# Substitutions in a minibinder against a DUF4145 domain-containing protein

The target is a DUF4145 domain-containing protein from Pseudomonadota.

Target sequence: MLDEVYAALHADSRRLAMMGARAIIDKAIGRRIGDKGNFAKGLDELQKANLLSQQERPIIEAAFDAGSAAMHRGHQPSADSLNTTIDIVERVIHAEILEEKAKELVAATPKRAPRAANSATEKRDTAG

Starting minibinder: QLSEAEIRGYAGAIADAMKRRHFRRTHPGASLADINAPLSPEDLAFFDRMFEFMLEFFAEDEQ

Co-folded model of the target and the binder:
């Protein structure tokens, strides 16, 4: 049963993945620059954060510009375009996960944890 | 904004694309009839975490 559902999703999964990838990228951009965002400015921010390379940027711009033309008859996202897009999305999602975990770890840290990082020579008295 | 059905569809399609990319890099030329069979439990858990995070990531901006 799950295999049959999985096979049906494969028939159109590439287009759906590109649509989802655009939505993720738009949402990540919105988190970074708010309601001032346009796509180009958002991509600037992703490059500053090292989530999008200079080489990758024209590929994703072309992929989403052509996709906004509602998938011309006979046009499908190329494997290279999809792979590049998925690599970018994976980086973006992983960065968001790590940032949330770091914030939660800091917020959950007991009252004294930050001082432990400075316990080396200064606080290590002359017990020896 | 995105409906819950759209969020699940997008997250599923992206997670599937990530699994396929991982499989193709490690098994070039192999059949994709059952993408989950060749993945280790650790890899499957990683992609499940990505999927679950995407569900929350899409939803949290509504809060």
């Amino acid at each position: 049963m799950l295999d049959e559902v999985y096979a049906a999703l494969h028939a159109d999964s590439r287009r759906l993945a590109m649509m989802g990838a655009r939505a993720i990228i738009d949402k990540a951009i919105g988190r970074r620059i708010g309601d001032k965002g346009n796509f180009a400015k958002g991509l600037d921010e992703l490059q500053k954060a090292n989530l999008l390379s200079q080489q990758e940027r024209p590929i994703i711009e072309a992929a989403f510009d052509a996709g906004s033309a509602a998938m011309h008859r006979g046009h499908q996202p190329s494997a290279d375009s999809l792979n590049t897009t998925i690599d970018i999305v994976e980086r973006v999602i992983h960065a968001e996960i790590l940032e949330e975990k770091a914030k939660e770890l800091v917020a959950a840290t007991p009252k004294r944890a930050p001082r432990a990082a400075n316990s080396a020579t200064e606080k290590r008295d002359t017990a020896g | 904004q995105l409906s819950e059905a759209e969020i699940r569809g997008y997250a599923g399609a992206i997670a599937d694309a990530m699994k396929r990319r991982h499989f193709r890099r490690t098994h070039p030329g192999a059949s994709l009839a059952d993408i989950n069979a060749p993945l280790s439990p650790e890899d499957l858990a990683f992609f499940d975490r990505m999927f679950e995070f995407m569900l929350e990531f899409f939803a949290e901006d509504e809060q």

None of these binders has been made or tested, and all structures and binding effects are predictions.

## Step 1: A17S

The binder's A17, in helix 1, rests against the target's I86. Evaluated as a serine variant, the design shows no meaningful change in predicted binding, so the starting design remains the baseline, the best design so far. S17 also touches I86, which suggests that this spot tolerates an added hydroxyl.

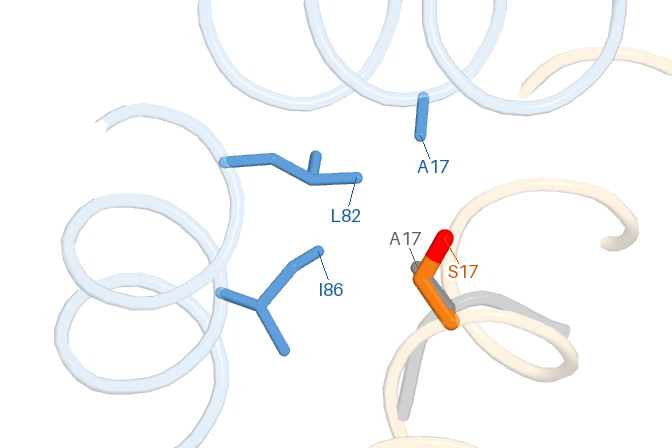
A17S beside the target's A17, L82 and I86, with the old side chain in gray, the new one in orange and target residues in blue. Here and below, any dashes link polar atoms that lie close in one sampled model; the text goes by what most predictions agree on, which may be fewer bonds.

## Step 2: M50F and F53W

In the binder's helix 2, M50 contacts the target's E90 and I93, while F53 lies against I93, E96, I97 and E100. Given both substitutions, the variant is expected to fall short of the baseline, and it is set aside.

F50 touches only I93, and W53 trades E100 for I24. The binder's R21 picks up the target's I86, but its M54 loses I93, and its F57 loses I93 and E96. The larger rings may crowd their neighbors, though neither can be blamed alone.

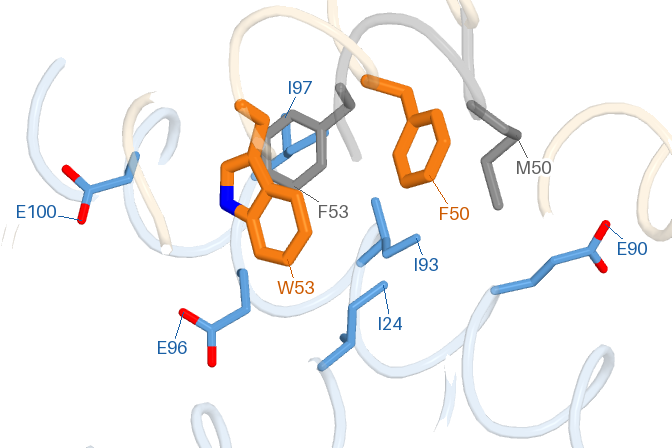
M50F and F53W with the target's I24, E90, I93, E96, I97 and E100.

## Step 3: Y10L

The binder's Y10, in helix 1, covers the target's L16, M19 and G20. Against the baseline, leucine is predicted to be worse, so tyrosine stays.

L10 reaches the same residues. Elsewhere, the binder's R24 gains a hydrogen bond to the target's N83, and the binder's F57 loses I93. These contacts do not clearly explain the decline, but a flat ring may cover this patch better than a branched chain.

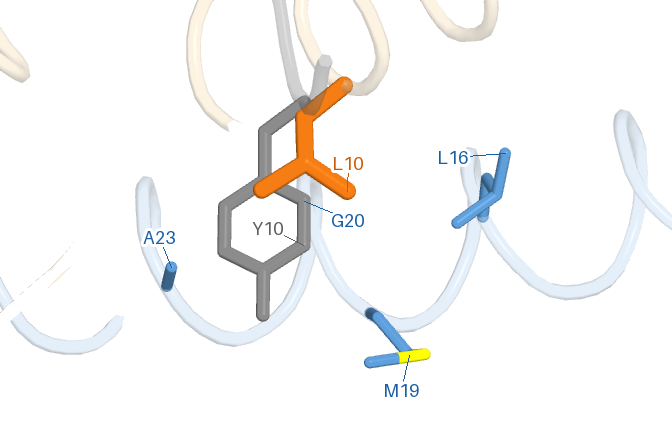
Y10L with the target's L16, M19, G20 and A23.

## Step 4: F57R

The binder's F57, in helix 2, nestles among the target's I24, K27, A28, R31, I93 and E96. With arginine here, predicted affinity is greatly diminished, and the substitution is dropped.

The model cannot place this variant reliably. Arginine probably fits poorly against the nonpolar side chains, and it would bring a positive charge toward the target's K27 and R31.

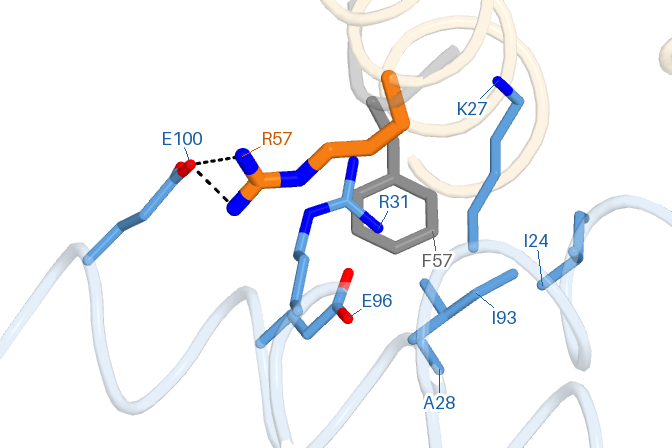
F57R with the target's I24, K27, A28, R31, I93, E96 and E100.

## Step 5: A17G

The binder's A17, which touches the target's I86, now becomes glycine. With A17G, the binder is expected to bind far less tightly, so alanine stays.

No trustworthy binding position emerges. Serine keeps a side-chain carbon to set against I86, whereas glycine has none. Glycine also makes helices less stable, and either effect could be responsible.

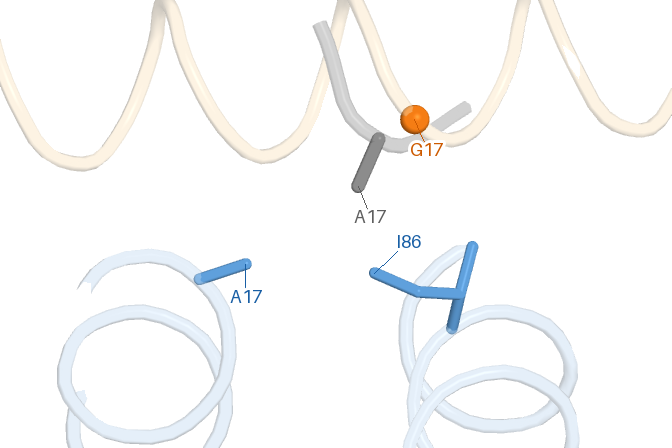
A17G with the target's A17 and I86.

## Step 6: F57Y

Tyrosine adds a hydroxyl to the binder's F57, the ring lodged by the target's I24, A28 and I93. As for this substitution, the binder ends up binding worse in the prediction, and the baseline holds.

Y57 sits against the target's A23, D26 and K27, and the binder's R49 now reaches the target's I97, so the pose appears to have shifted. The original pocket may have no room or partner for a hydroxyl. Together with arginine, this points to a preference for a nonpolar side chain.

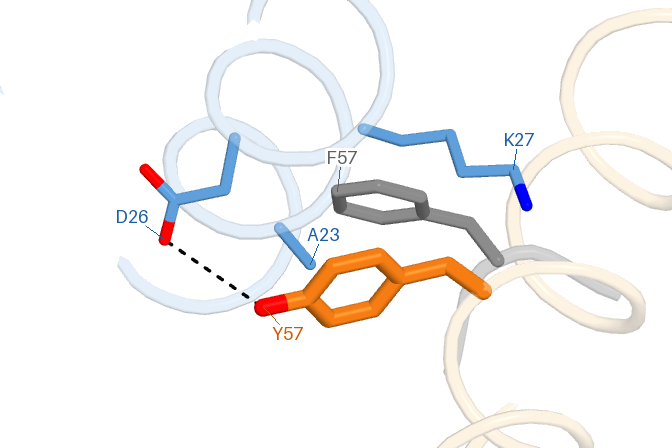
F57Y with the target's A23, D26 and K27, the old binder laid onto the new pose.

## Step 7: E56R

The binder's E56, in helix 2, makes no lasting contact with the target. On evaluation, E56R is predicted to be beneficial, and it enters the baseline.

R56 forms a salt bridge with the target's E100. Reversing the charge likely turns an idle position into a partner for this acidic edge of the site, without sacrificing an existing contact.

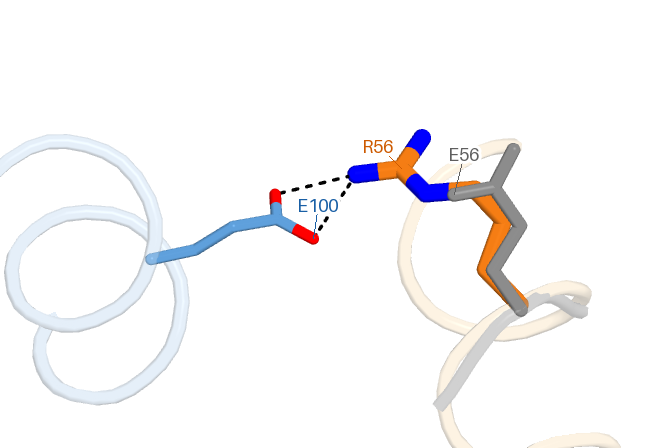
E56R with the target's E100.

## Step 8: M18D

The binder's M18, in helix 1, leans on the target's I86, V89 and E90. Given M18D, the variant is expected to fall far below the baseline, and it is discarded.

Its placement on the target is uncertain. Aspartate is short and charged, so it probably gives up the hydrophobic contact with I86 and V89 while risking repulsion from E90.

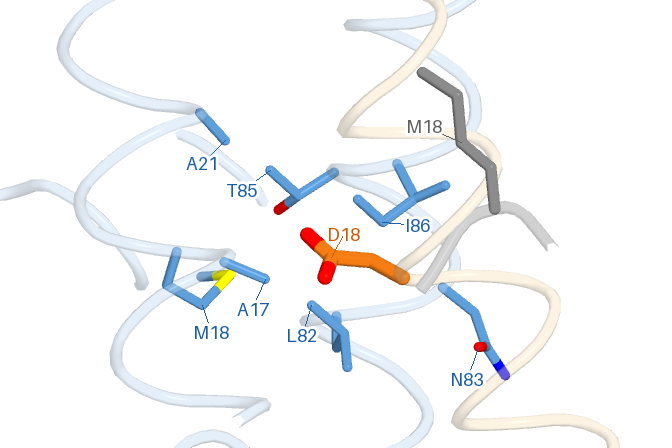
M18D with the target's A17, A21, L82, N83 and I86, the variant laid onto the earlier design's pose.

## Step 9: E60P

The binder's E60, in the loop after helix 2, forms a salt bridge with the target's R31. Compared with the baseline, proline is computed to be worse and is not kept.

P60 has no consistent partner on the target. Proline cannot form a salt bridge, and it restricts the backbone, either of which could loosen this end of the binder.

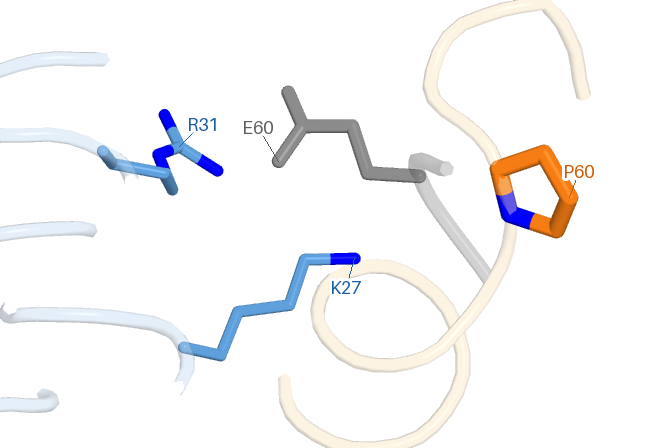
E60P with the target's K27 and R31.

## Step 10: F53K and D61Q

In the baseline, the binder's F53 contacts the target's I93, E96 and I97, and the binder's loop residue D61 grazes K27. Predicted affinity for the pair of substitutions is diminished, so both are dropped.

K53 keeps the ring's neighbors and adds a salt bridge with E100, while Q61 still only brushes K27. The binder's I14 loses the target's I24, and the binder's F57 loses a backbone hydrogen bond to K27. The new bridge may not repay the loss of a ring against the isoleucines, although D61Q could also contribute.

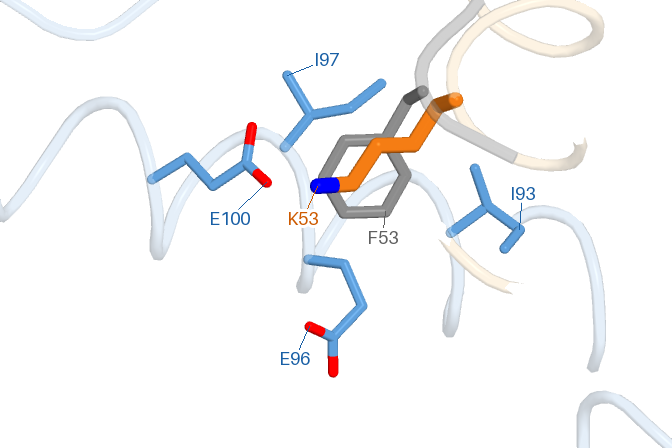
F53K with the target's I93, E96, I97 and E100.

## Step 11: R21Q and F58Y

The binder's R21, in helix 1, lies along the target's N83 and D87, hydrogen bonding to the N83 backbone and forming a salt bridge with D87. Its F58, in helix 2, covers the target's G20, A23 and I24. With both substitutions, the binder is expected to bind about as tightly, and the baseline is unchanged.

Q21 keeps the backbone bond and reaches D87 through a hydrogen bond. Y58 keeps its neighbors and bonds to the G20 backbone, while the binder's I14 loses I24. Both changes may be mild, or they may offset each other.

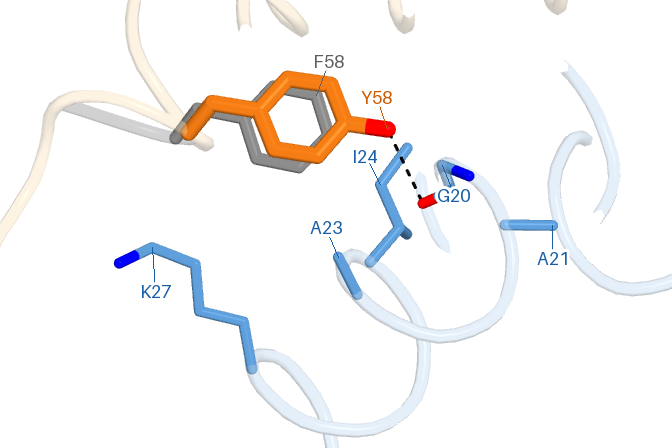
F58Y with the target's G20, A21, A23, I24 and K27.

## Step 12: I14F and R21K

The binder's I14, in helix 1, fits against the target's A17, G20 and I24, and the binder's R21 engages N83 and D87. For this pair, predicted binding ends up much worse, and neither substitution is retained.

The model finds no convincing complex. Phenylalanine may be too bulky where the helices approach closely, and lysine may not reproduce arginine's hydrogen bonds. This step cannot separate the two effects.

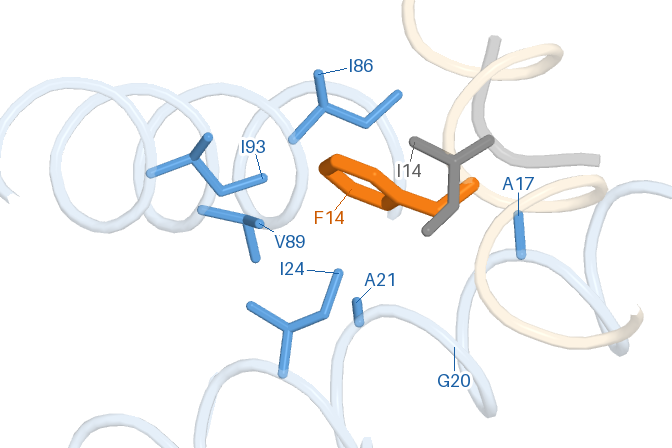
I14F with the target's A17, G20, A21, I24, I86, V89 and I93.

## Step 13: R21Y

The binder's R21, partner to the target's N83 and D87, is now changed alone. The tyrosine variant is predicted to be strongly detrimental, so arginine stays.

There is no dependable pose to inspect. Lost charge alone seems an unlikely explanation, since neutral glutamine is tolerated alongside F58Y. More plausibly, a rigid ring cannot adopt the shape needed to reach both polar partners.

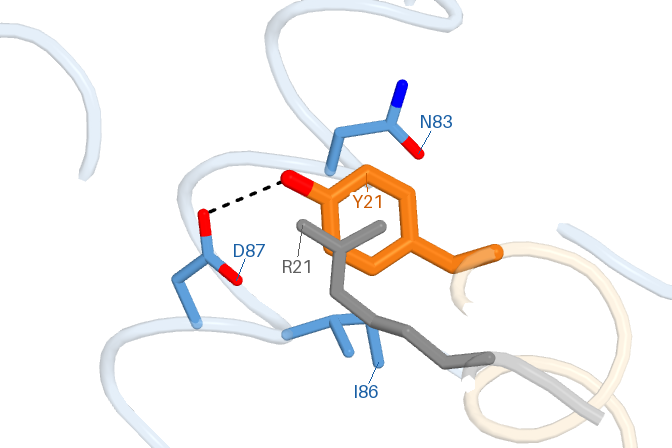
R21Y with the target's N83, I86 and D87.

## Step 14: A17F and E60R

The binder's A17 touches the target's I86, and its E60 pairs with the target's R31. Given these substitutions, the variant is expected to roughly equal the baseline, which it does not replace.

F17 spreads over the target's L82, N83 and I86, so there appears to be room for a ring. R60 sits near the like-charged R31, but forms salt bridges with E96 and E100 and a backbone hydrogen bond with K27. The binder's R21 shifts toward the target's I86 and E90, and the binder's M18 loses V89. Gains and losses may cancel.

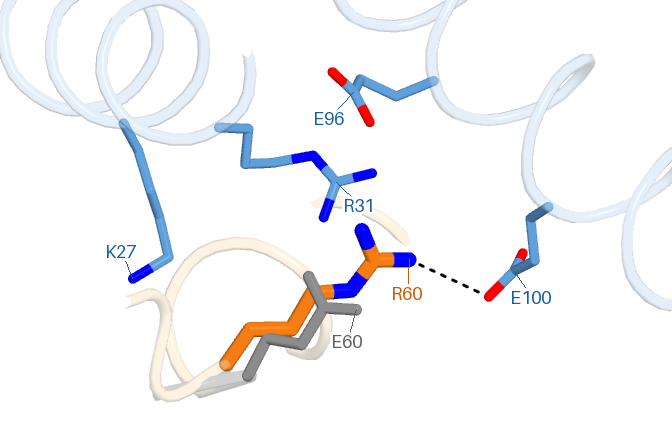
E60R with the target's K27, R31, E96 and E100.

## Step 15: F58L

The binder's F58 rests on the target's G20, A23 and I24. Relative to the baseline, leucine is predicted to be better, and F58L is carried forward with E56R.

L58 touches A23 and I24 but not G20. The binder's R20 loses its hydrogen bond to the target's H10, and the binder's F57 loses its backbone bond to K27. The contacts therefore do not explain the gain. A smaller hydrophobic side chain may simply settle more comfortably here.

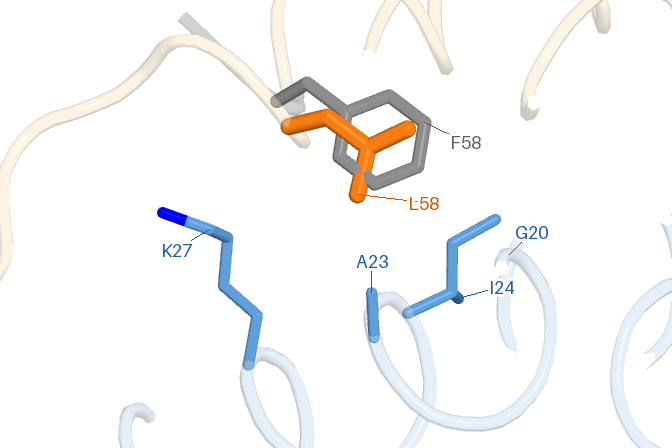
F58L with the target's G20, A23, I24 and K27.

## Step 16: I14V

Valine trims a carbon from the binder's I14, which meets the target's A17, G20 and I24. Predicted affinity is essentially retained, and the baseline keeps isoleucine. V14 reaches the same residues, suggesting that a compact, branched side chain is sufficient.

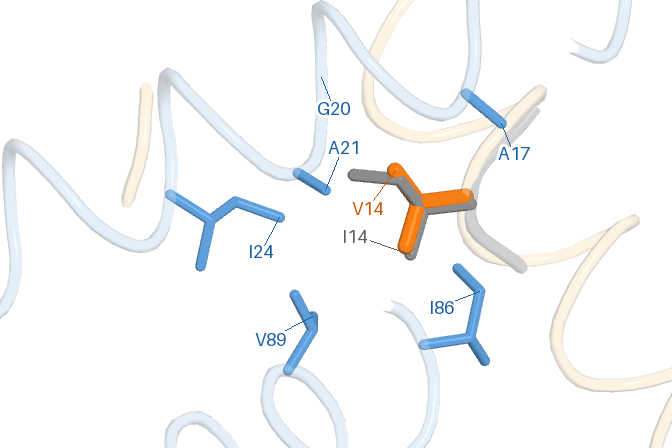
I14V with the target's A17, G20, A21, I24, I86 and V89.

## Step 17: R24F

The binder's R24, in helix 1, only skims the target's N83. With R24F, the binder is expected to bind about as tightly, and the substitution is not adopted. F24 finds no regular partner, so this position probably lies too near the rim for a ring to help.

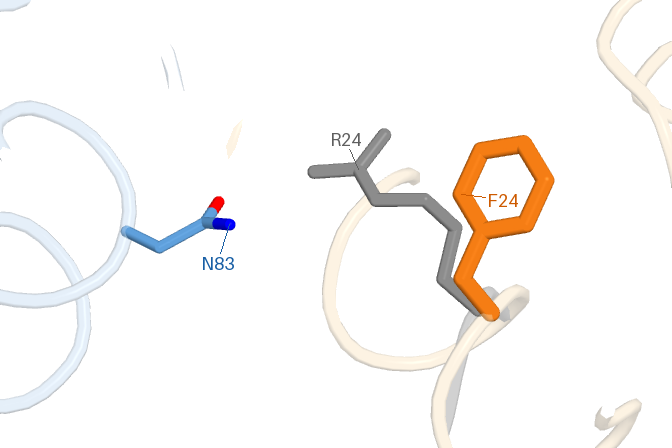
R24F with the target's N83.

## Step 18: M54D and L58I

In the binder's helix 2, M54 spans the target's I24 and I93, and L58 meets A23 and I24. As for these substitutions, the binder ends up far worse in predicted binding, and both are rejected.

The variant cannot be positioned with any certainty. Burying aspartate between isoleucines is the likelier problem, because its charge would lose water without gaining a partner. Isoleucine's different branching at position 58 could also matter.

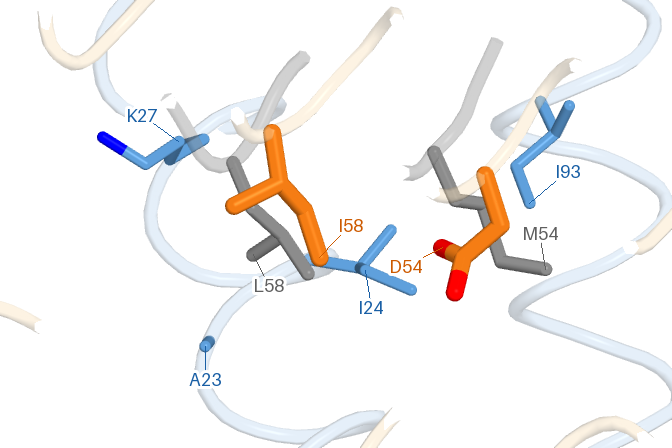
M54D and L58I with the target's A23, I24, K27 and I93.

## Step 19: M50R and E62N

The binder's M50 now contacts the target's E90, I93 and H94, while the binder's loop residue E62 sits near the like-charged D35 of the target. Evaluated together, the substitutions are predicted to be beneficial, and both join the baseline.

R50 hydrogen bonds to H94 and lies against I97, and N62 lightly touches K27. In exchange, the binder's I14 loses the target's A17 and I24, and the binder's M18 loses I86. The new hydrogen bond and the relief of charge repulsion are both plausible causes, and neither is isolated.

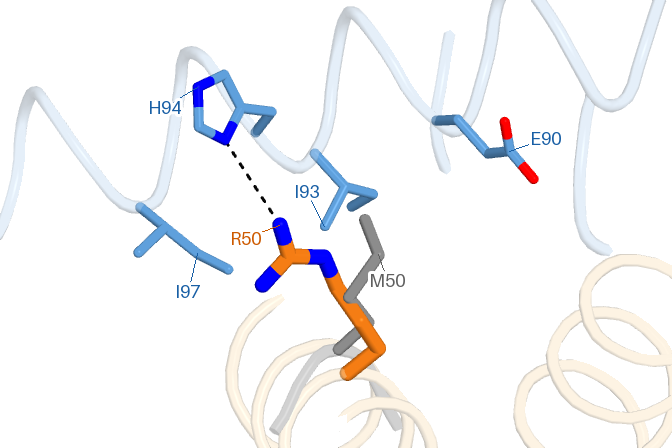
M50R with the target's E90, I93, H94 and I97.

## The final design

The best design carries M50R, E56R, F58L and E62N. It is predicted to bind far better than the starting design, with a confidently modelled interface.

Final sequence: QLSEAEIRGYAGAIADAMKRRHFRRTHPGASLADINAPLSPEDLAFFDRRFEFMLRFLAEDNQ

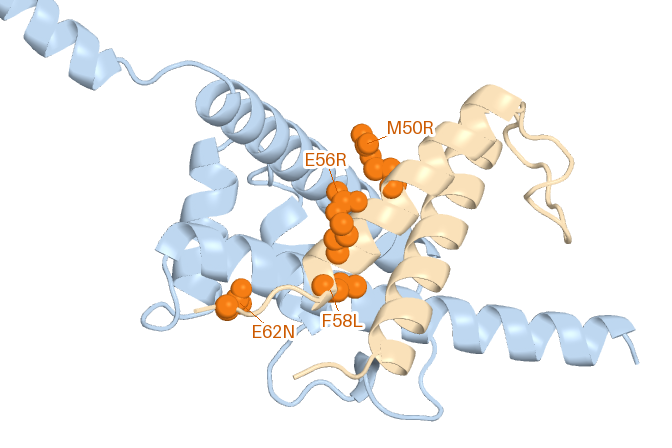
The whole final complex, with the target in pale blue, the binder in pale orange and the side chains that differ from the start as orange spheres.

## What this target wants from a binder

The predictions favor a hydrophobic center supplied by both binder helices. In helix 2, phenylalanine at 57 suits the pocket by the target's I24 and A28, and leucine at 58 suits A23 and I24. The binder's F53 and M54, which meet the target's I93, seem worth keeping, though each is changed only in paired substitutions.

In helix 1, the predictions favor tyrosine at 10 over the target's L16, M19 and G20, isoleucine or valine at 14, and methionine at 18 by the target's V89. Position 17 accepts alanine or serine and, in a paired change, phenylalanine.

Around that center, they favor flexible polar side chains matched to the target. Arginine at binder position 21 serves N83 and D87, with glutamine a possible alternative. Arginine at 56 pairs with E100, and glutamate at 60 with R31. The binder's R50, reaching the target's H94, and its neutral N62 are favored as a pair.

The predictions disfavor aspartate at binder position 18 and probably 54, arginine or tyrosine at 57, leucine at 10, glycine at 17, tyrosine at 21 and proline at 60. Larger rings at 14, 50 and 53 also deserve caution, although that evidence comes from combined substitutions.